The target was a DNA-binding transcriptional regulator from Winslowiella, or possibly one domain of it: MKSEDTLDWYPAQLPPVKIILGNAILEICKLGRPINTRTLLEYLQVAQNNQKRRDDKIAMQTAIDVLRDNQRINGRL

The starting design was an antibody Fv, numbered sequentially along each chain: VH: QVQLQQPGAEVVKPGASVRLSCKASGYTFTRRSINWVKQRPGQGLEWIGNINLRYGNTNHNEKFKSKATLTADTSSSTAYMQLSSLTSDDSAVYYCARGTGRGGGLGYWGQGTTLTVSS VL: DVQMTQSPASLSVSVGETVTITCRASENVEGYLAWYQQKQGKSPQLLVYAASTLAAGVPSRFSGSGSGTQYSLKINSLQSEDFGSYYCQHQLKVPSTFGSGTKLEIK

Predicted complex (target, then binder):
């Protein structure tokens, strides 16, 4: 099976991706929205537009890709 | 079947440079990082760095940042490590390795290239 | 950098014995910890990843455990093919580092 798997934890990507996803969850909670893949992706896509450094762009895109890949693979239970 | 193929040996003179190759097959090359690991005779393993082929960046152990340059050719599914200004301390076996995905671990290893820096 | 302190450095044991190798990290590596076996003249082979997940094809006599800064590899009922060197590796952050190794010799 040839599915994309972005859960290959790279040493350089793991810390910033955890911070990005954690912050997204906390912001969604502050806004009183349900926590799910759709609300996380909506938040992250807006946040992505504010990234300036290459490493920050890569980390944000990685976080988005993790959620998209999981949704594509596991979203049709 | 995932395979990483490396030449078995390289002999080079001090002061020269060498480019070690790692040809990947059996998976989508651009979806996984290639890691490089050094092992001097009778000694342990040292992580040199990796190249992330999905996002196009490299990461180095600071010890090797000026010694090793990591590149790749996606059309040939080959990763490269260039070692510069070679000295006898660079004589070692060099492995390329790929992660398993899902939480890590280097599950796929090349056979290693034995580099001998000989005057 | 995360320093990986591995013990013992070497061990001489008989077939059938149970062996425990330990790895201590200088900071919490959150279970991003792998174990490798390397036989003389061969490439390393992954035994365990994510602290406790056994890699495909690895015999069940191998097991990994631990969390935080303390991790162990256990080999039950040692077989003659288990001799060689064993390394831990954290994969939490750059640089990824290996333990110094444990040489397992058969008595």
């Amino acid at each position: 099976m040839k599915s994309e798997d972005t859960l290959d934890w790279y040493p350089a990507q793991l810390p910033p991706v955890k911070i990005i996803l954690g912050n997204a969850i906390l912001e969604i909670c502050k806004l009183g929205r349900p926590i799910n893949t759709r609300t996380l992706l909506e938040y992250l896509q807006v946040a992505q537009n504010n990234q300036k450094r290459r490493d920050d762009k890569i980390a944000m895109q990685t976080a988005i890709d993790v959620l998209r890949d999981n949704q594509r693979i596991n979203g049709r239970l | 079947q995932v395979q990483l193929q490396q030449p078995g040996a390289e002999v080079v003179k001090p002061g020269a440079s060498v480019r070690l190759s790692c040809k990947a097959s059996g998976y989508t090359f651009t979806r996984r990082s290639i890691n490089w690991v050094k092992q001097r005779p009778g000694q342990g393993l040292e992580w040199i760095g990796n190249i992330n082929l999905r996002y196009g960046n490299t990461n180095h152990n600071e010890k090797f940042k000026s010694k090793a340059t990591l590149t790749a050719d996606t059309s040939s599914s080959t990763a490269y490590m260039q070692l510069s200004s070679l000295t006898s301390d660079d004589s070692a076996v060099y492995y390329c390795a790929r992660g398993t995905g899902r939480g890590g671990g280097l599950g796929y290893w090349g056979q290693g290239t034995t580099l001998t820096v000989s005057s | 950098d995360v320093q990986m302190t591995q013990s013992p450095a070497s061990l001489s044991v008989s077939v059938g014995e149970t062996v425990t190798i330990t790895c201590r990290a200088s900071e919490n590596v959150e279970g991003y910890l792998a174990w490798y076996q390397q036989k003389q003249g061969k490439s390393p082979q992954l035994l365990v990843y994510a602290a406790s997940t056994l890699a495909a094809g690895v015999p069940s006599r191998f097991s990994g455990s631990g969390s935080g800064t303390q991790y162990s590899l256990k080999i039950n009922s040692l077989q003659s093919e288990d001799f060689g060197s064993y390394y831990c590796q954290h994969q939490l952050k750059v640089p990824s580092t290996f333990g110094s190794g444990t040489k397992l010799e058969i008595k």

The site comprised an acidic and aromatic loop, Glu4 to Gln13, and neighbouring helical surfaces. Initially, heavy-chain Arg32 and Arg54 formed salt bridges with target Asp5 and Asp65, respectively, and heavy-chain Tyr55 lay against the helix bearing Asp65. The light chain reached target Pro11, Ala12, Leu14 and Lys18. All structures and binding effects described here were computed, not measured.

The first variant, heavy-chain G103N, replaced a CDR-H3 glycine that had no steady target contact. Predicted affinity was essentially unchanged, and the starting design remained the baseline. The variant could not be placed reliably on the target, leaving the asparagine's role unknown.

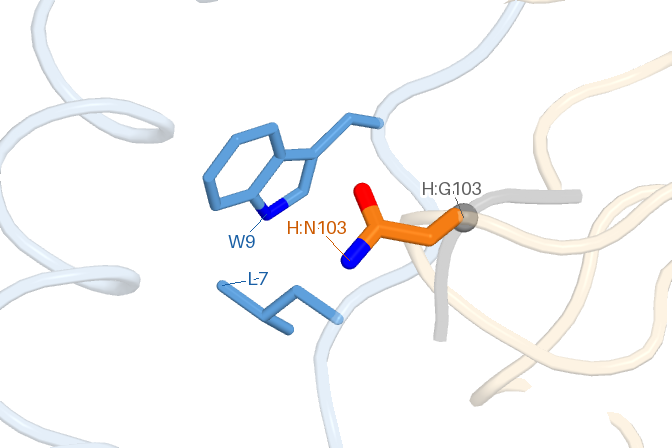
Heavy-chain G103N near target Leu7 and Trp9, with the old side chain gray, the new one orange and target residues blue. Dashes in these pictures mark polar contacts in a single prediction; some don't hold up in repeat predictions, and the text doesn't count them.

Heavy-chain S33I and T100N were combined with light-chain L92I. Ser33 had grazed target Asp8, Thr100 had no lasting contact, and Leu92 had brushed Pro11, Leu14, Pro15 and Lys18. The variant ranked higher and became the baseline. Ile33 packed against target Asp8, Trp9 and Tyr10, whereas Asn100 and Ile92 contributed little direct contact. The pose shifted: heavy-chain Arg31 gained hydrogen bonds to the target loop and a salt bridge with Asp69, while light-chain contacts with Pro11, Leu14 and Lys18 were lost. Hydrophobic packing beside the aromatic rings plausibly helped, although no mutation was isolated.

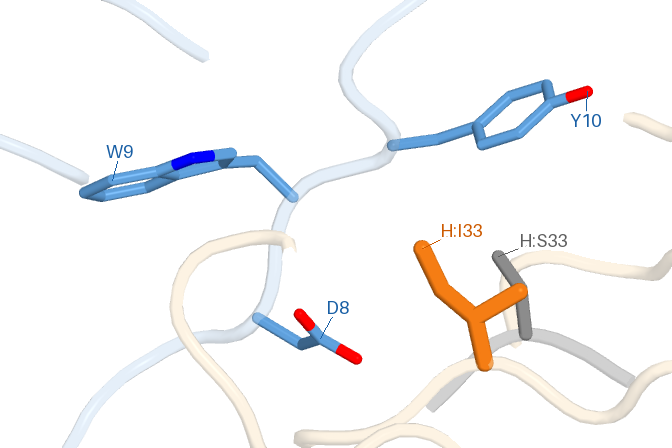
Heavy-chain S33I with target Asp8, Trp9 and Tyr10.

Heavy-chain Y55S was paired with light-chain S96T. Tyr55 had packed on target Ile58, Gln61 and Thr62 and hydrogen-bonded to Asp65 and, through its backbone, Arg54; Ser96 had only skimmed Tyr10. A large predicted loss followed, with no dependable binding geometry. Serine was probably too short to replace the ring against the helix, but S96T may also have contributed.

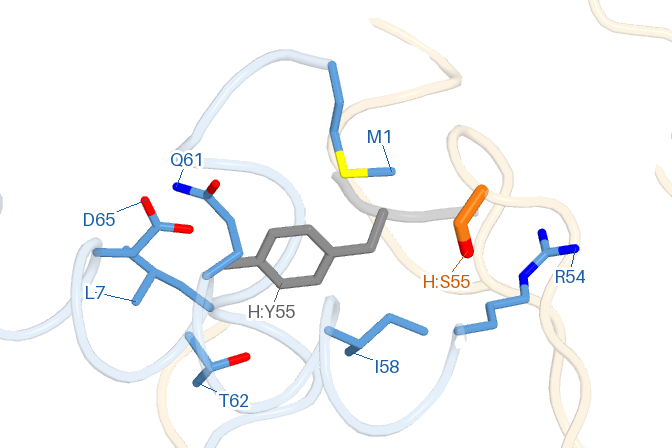
Heavy-chain Y55S with target residues including Ile58, Gln61, Thr62 and Asp65.

Heavy-chain I33T altered the residue lying against target Asp8, Trp9 and Tyr10. This variant was expected to be a much weaker binder, and its pose was uncertain. Threonine is branched like isoleucine but smaller and more polar, which suggested that nonpolar bulk mattered here.

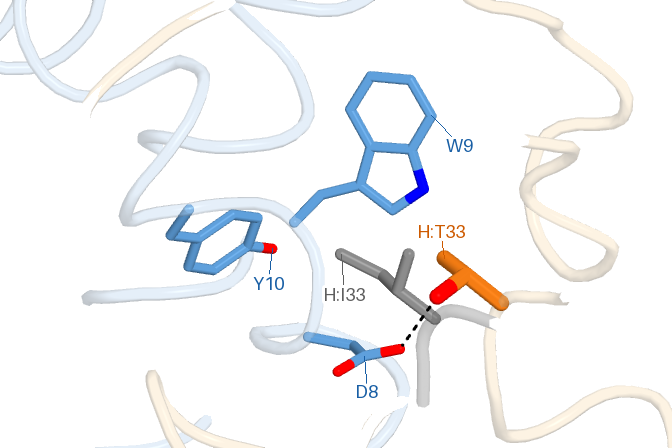
Heavy-chain I33T with target Asp8, Trp9 and Tyr10.

The next variant carried heavy-chain R32K, I33D and G101L. Arg32 had formed a salt bridge with target Glu4, bonded to the Ser3 and Thr6 backbone and packed on Asp8. Ile33 had covered Asp8 to Tyr10, and Gly101 had grazed Asp8. The combination ranked far lower and yielded no reliable complex. An aspartate beside target Asp8 could have added repulsion while removing packing, though the three effects were inseparable.

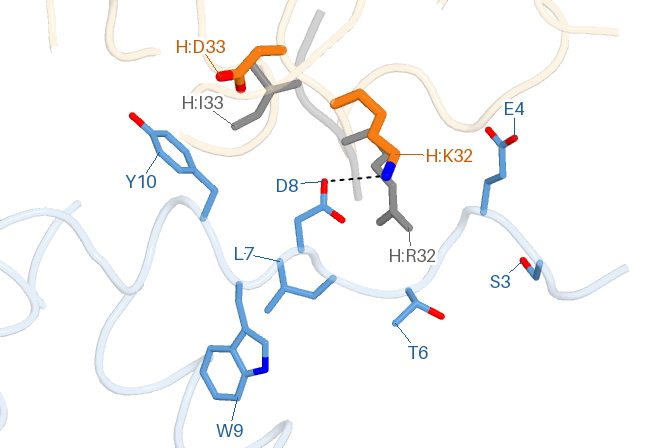
Heavy-chain R32K and I33D with target Ser3, Glu4 and Thr6 to Tyr10.

Heavy-chain R32H changed the same arginine, with its contacts to target Ser3, Glu4, Thr6 and Asp8, on its own. The result was a large predicted gain and a new baseline. His32 packed on and hydrogen-bonded to target Asp8. The backbones of heavy-chain Thr28 and Gly99 gained bonds to Asp5 and Asp8, respectively, and light-chain Glu30 recovered its salt bridge with Lys18. The compact ring apparently let the target loop settle against the antibody, outweighing the loss of salt bridges to Glu4 from heavy-chain Arg32 and Arg98.

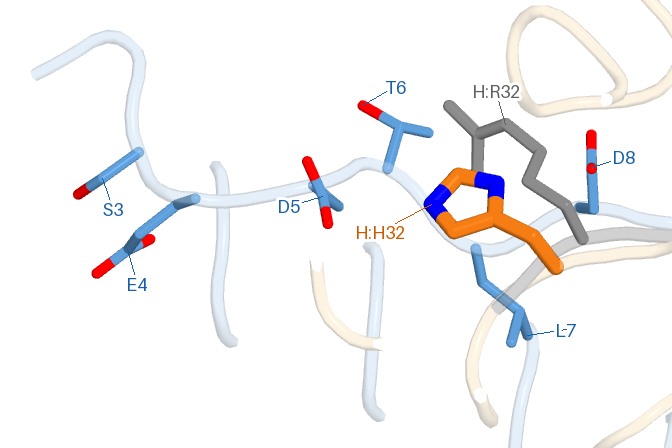
Heavy-chain R32H with target Ser3 to Asp8.

Heavy-chain Y27F and G56L affected residues in marginal contact with target Asp5 and Arg54, respectively. Predicted affinity was higher, and both were carried into the baseline. Each new residue remained peripheral. Elsewhere, heavy-chain Arg31 gained packing on target Leu7 and Arg72, a hydrogen bond to Gln13 passed from heavy-chain Asn57 to Asn59, and some packing on Thr62 and Asp65 disappeared. An indirect effect on loop shape was possible, but the contacts offered no clear explanation.

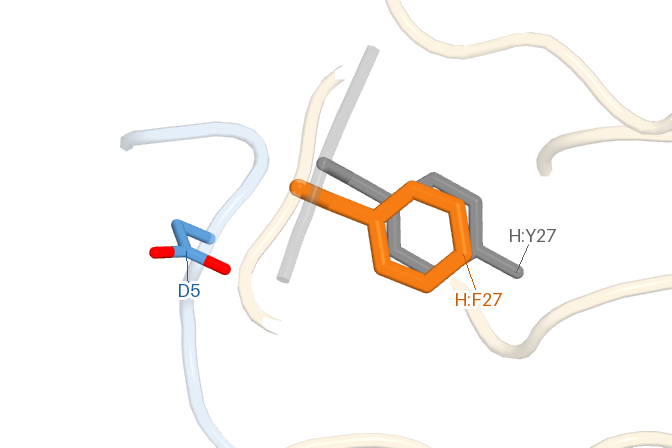
Heavy-chain Y27F with target Asp5.

Heavy-chain Y55V and G101T replaced the tyrosine against the target helix and a glycine whose backbone now bonded to target Asp8. Together they were expected to hurt considerably. Val55 scarcely reached Ile58 and Gln61 and lacked the bonds to Arg54 and Asp65, while Thr101 packed on Thr6 instead of bonding to Asp8. Either the shortened reach or the added bulk in CDR-H3 could have been responsible.

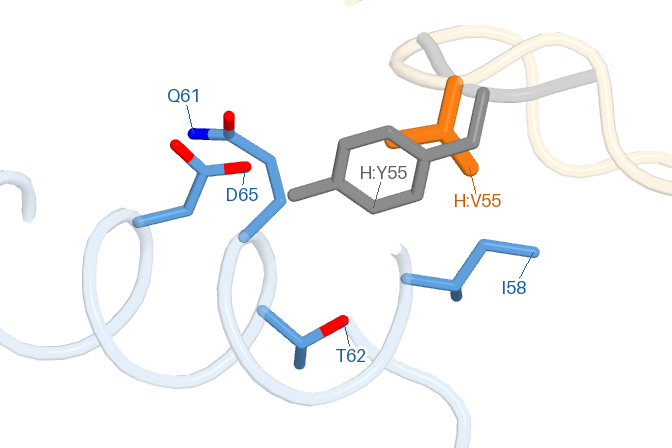
Heavy-chain Y55V with target Ile58, Gln61, Thr62 and Asp65.

Light-chain S96F replaced a serine that, in this baseline, hydrogen-bonded to target Tyr10. Predicted affinity fell sharply. Phe96 packed on Tyr10, but the hydrogen bond vanished, as did the packing of heavy-chain Trp47 and Asn50 on that ring. The tyrosine's pocket seemed to need a small polar partner and to have little spare room.

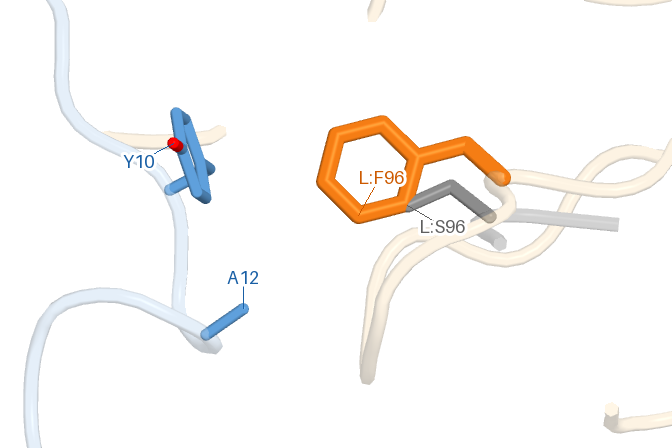
Light-chain S96F with target Tyr10 and Ala12.

Heavy-chain R102A truncated an arginine that packed on target Thr6 and Trp9 and shared a backbone hydrogen bond with Leu7. The variant ranked far below the baseline. Ala102 made only a backbone bond to Asp8, and CDR-H1 lost contacts with target Asp5 and Arg72. Arginine's long chain and flat guanidinium group suit packing against tryptophan and probably helped hold the target loop in position.

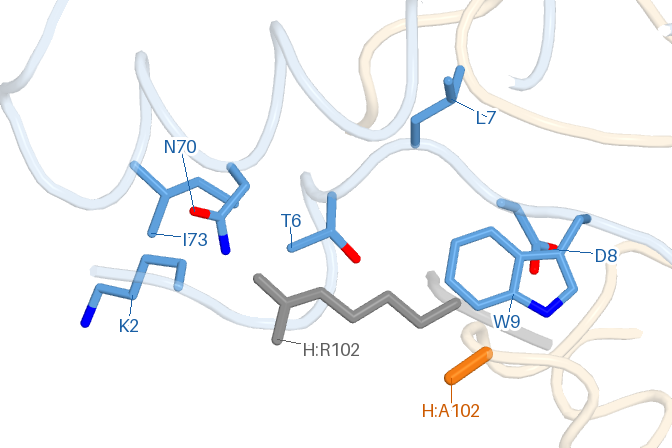
Heavy-chain R102A with target residues including Thr6, Leu7, Asp8 and Trp9.

Heavy-chain R31K and R98K accompanied light-chain Q91W. Arg31 had bridged target Asp5 and Asp69, packed on Leu7 and Arg72 and bonded to the Asp8 backbone. Arg98 had bonded to the Glu4 backbone, and Gln91 had contacted Pro11 and Ala12. The predicted loss was large. Lys31 retained only an unfavorable proximity to target Arg72. Lys98 formed a salt bridge with Asp8 and Trp91 packed on Tyr10 and Pro11, but CDR-H3 lost contacts with Thr6 and Trp9. Preserving charge may not have replaced arginine's broader bonding, although the tryptophan could also have disturbed the fit.

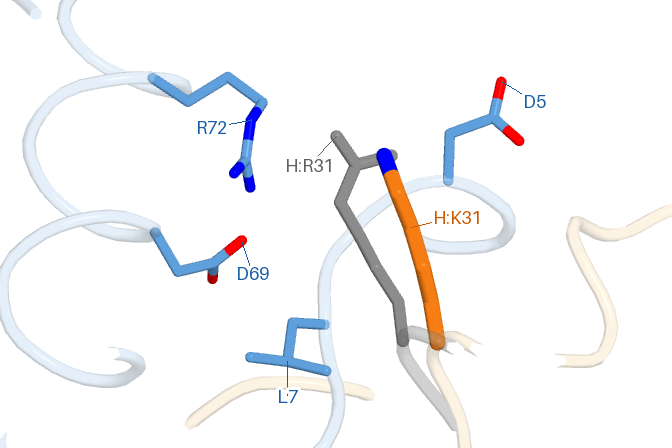
Heavy-chain R31K with target Asp5, Leu7, Asp69 and Arg72.

Heavy-chain I33H and Y55Q changed the residues resting on target Asp8 to Tyr10 and on Ile58 and Gln61, respectively. This pair was expected to be a weaker binder. His33 gained a hydrogen bond to Asp8 but lost Trp9, and heavy-chain His32 and Gly99 lost their bonds to Asp8. Gln55 preserved the helix packing and bonded to Thr62 in place of Arg54 and Asp65. The new polar contacts apparently failed to repay those displaced.

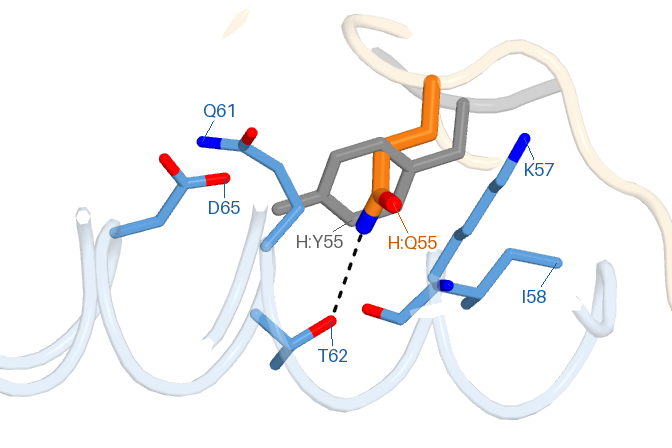
Heavy-chain Y55Q with target Lys57, Ile58, Gln61, Thr62 and Asp65.

Heavy-chain N57F and light-chain S96V replaced an asparagine packed on target Ile58 and the serine bonded to Tyr10. Predicted affinity was much lower. Phe57 packed on Ile58 and Gln13, but heavy-chain Asn59 lost its bond to Gln13, and Val96 touched Tyr10 without bonding to it. As with S96F, trading hydrogen bonds for nonpolar contact appeared costly, though neither mutation was tested alone.

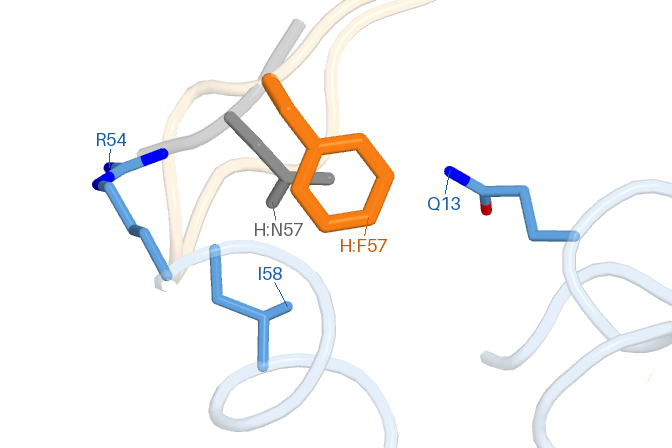
Heavy-chain N57F with target Gln13, Arg54 and Ile58.

Heavy-chain N50R lengthened a residue packed against target Tyr10. The mutation was expected to hurt badly. Arg50 still contacted Tyr10, and CDR-H2 gained contacts with Tyr10, Thr62 and Asp65, but heavy-chain His32 and Ile33 lost their hydrogen bonds to Asp8. The larger side chain probably pushed the target loop out of alignment with CDR-H1.

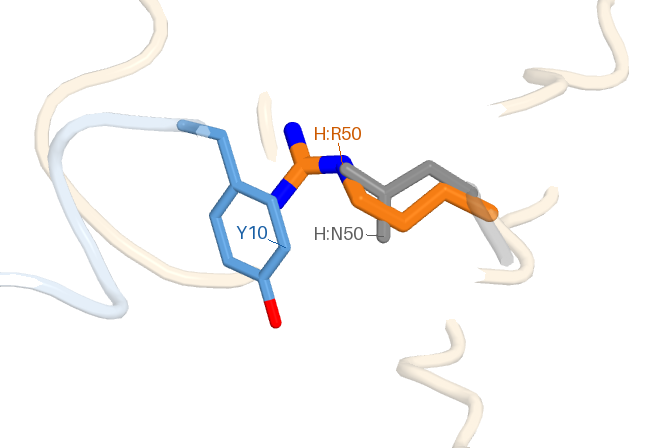
Heavy-chain N50R with target Tyr10.

Light-chain A56T changed a CDR-L2 residue with no persistent target contact. The variant ranked level with the baseline and was not retained. Thr56 likewise stayed clear of the target, consistent with a position outside the interface, although heavy-chain His32 lost its packing on Asp5.

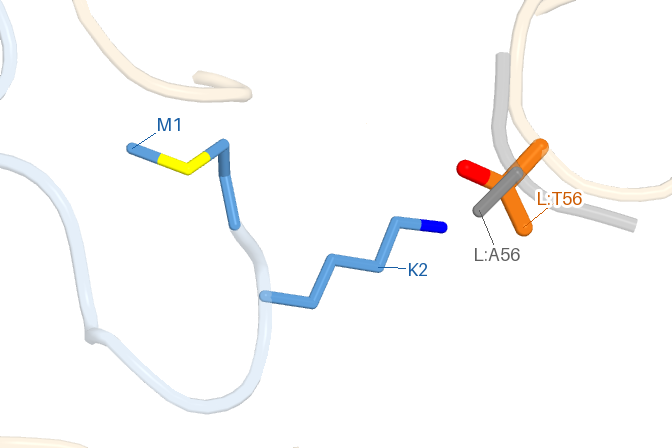
Light-chain A56T with target Met1 and Lys2.

Heavy-chain R102E reversed the charge of the residue contacting target Thr6, Leu7 and Trp9. A large predicted loss resulted. Glu102 only brushed Asp8 and Trp9, and CDR-H1 again lost contacts with Asp5 and Arg72. Repulsion by the acidic loop was plausible, but neutral alanine had also ranked far lower, pointing to lost arginine packing as the shared cause.

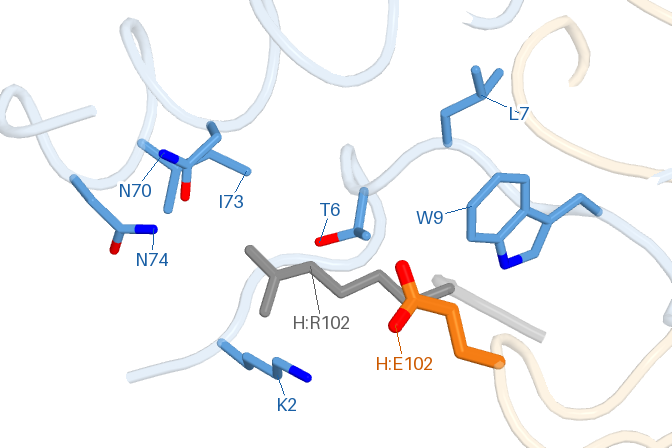
Heavy-chain R102E with target residues including Thr6, Leu7 and Trp9.

The best design carried heavy-chain Y27F, R32H, S33I, G56L and T100N with light-chain L92I. It ranked far higher than the start and had a confidently predicted interface: VH: QVQLQQPGAEVVKPGASVRLSCKASGFTFTRHIINWVKQRPGQGLEWIGNINLRYLNTNHNEKFKSKATLTADTSSSTAYMQLSSLTSDDSAVYYCARGNGRGGGLGYWGQGTTLTVSS VL: DVQMTQSPASLSVSVGETVTITCRASENVEGYLAWYQQKQGKSPQLLVYAASTLAAGVPSRFSGSGSGTQYSLKINSLQSEDFGSYYCQHQIKVPSTFGSGTKLEIK

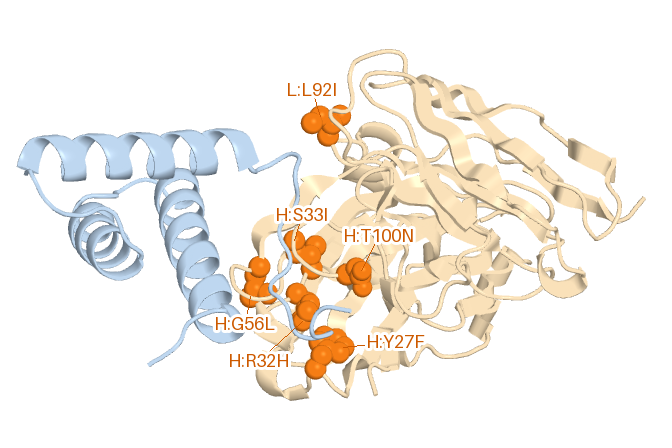
The final complex, with the target pale blue, the binder pale orange and side chains that differ from the start as orange spheres.

Overall, the predictions favored a binder that held the target loop from Asp5 to Tyr10 through close packing and hydrogen bonds, many involving backbone atoms. Single mutations gave the firmest support, favoring compact histidine at heavy-chain 32 beside Asp8, hydrophobic isoleucine at 33 and long arginine at 102 against Trp9. Around target Tyr10, they favored modest polar residues, namely heavy-chain Asn50 and light-chain Ser96. Combined mutations suggested, less certainly, retaining heavy-chain Arg31 for target Asp5 and Asp69, Tyr55 for the helix from Ile58 to Asp65, and Gly101 beside Asp8. The predictions disfavored crowding Tyr10, shortening the side chains against Trp9 or the helix, placing acidic residues beside the acidic loop, and adding contacts at the expense of the hydrogen bonds to Asp8.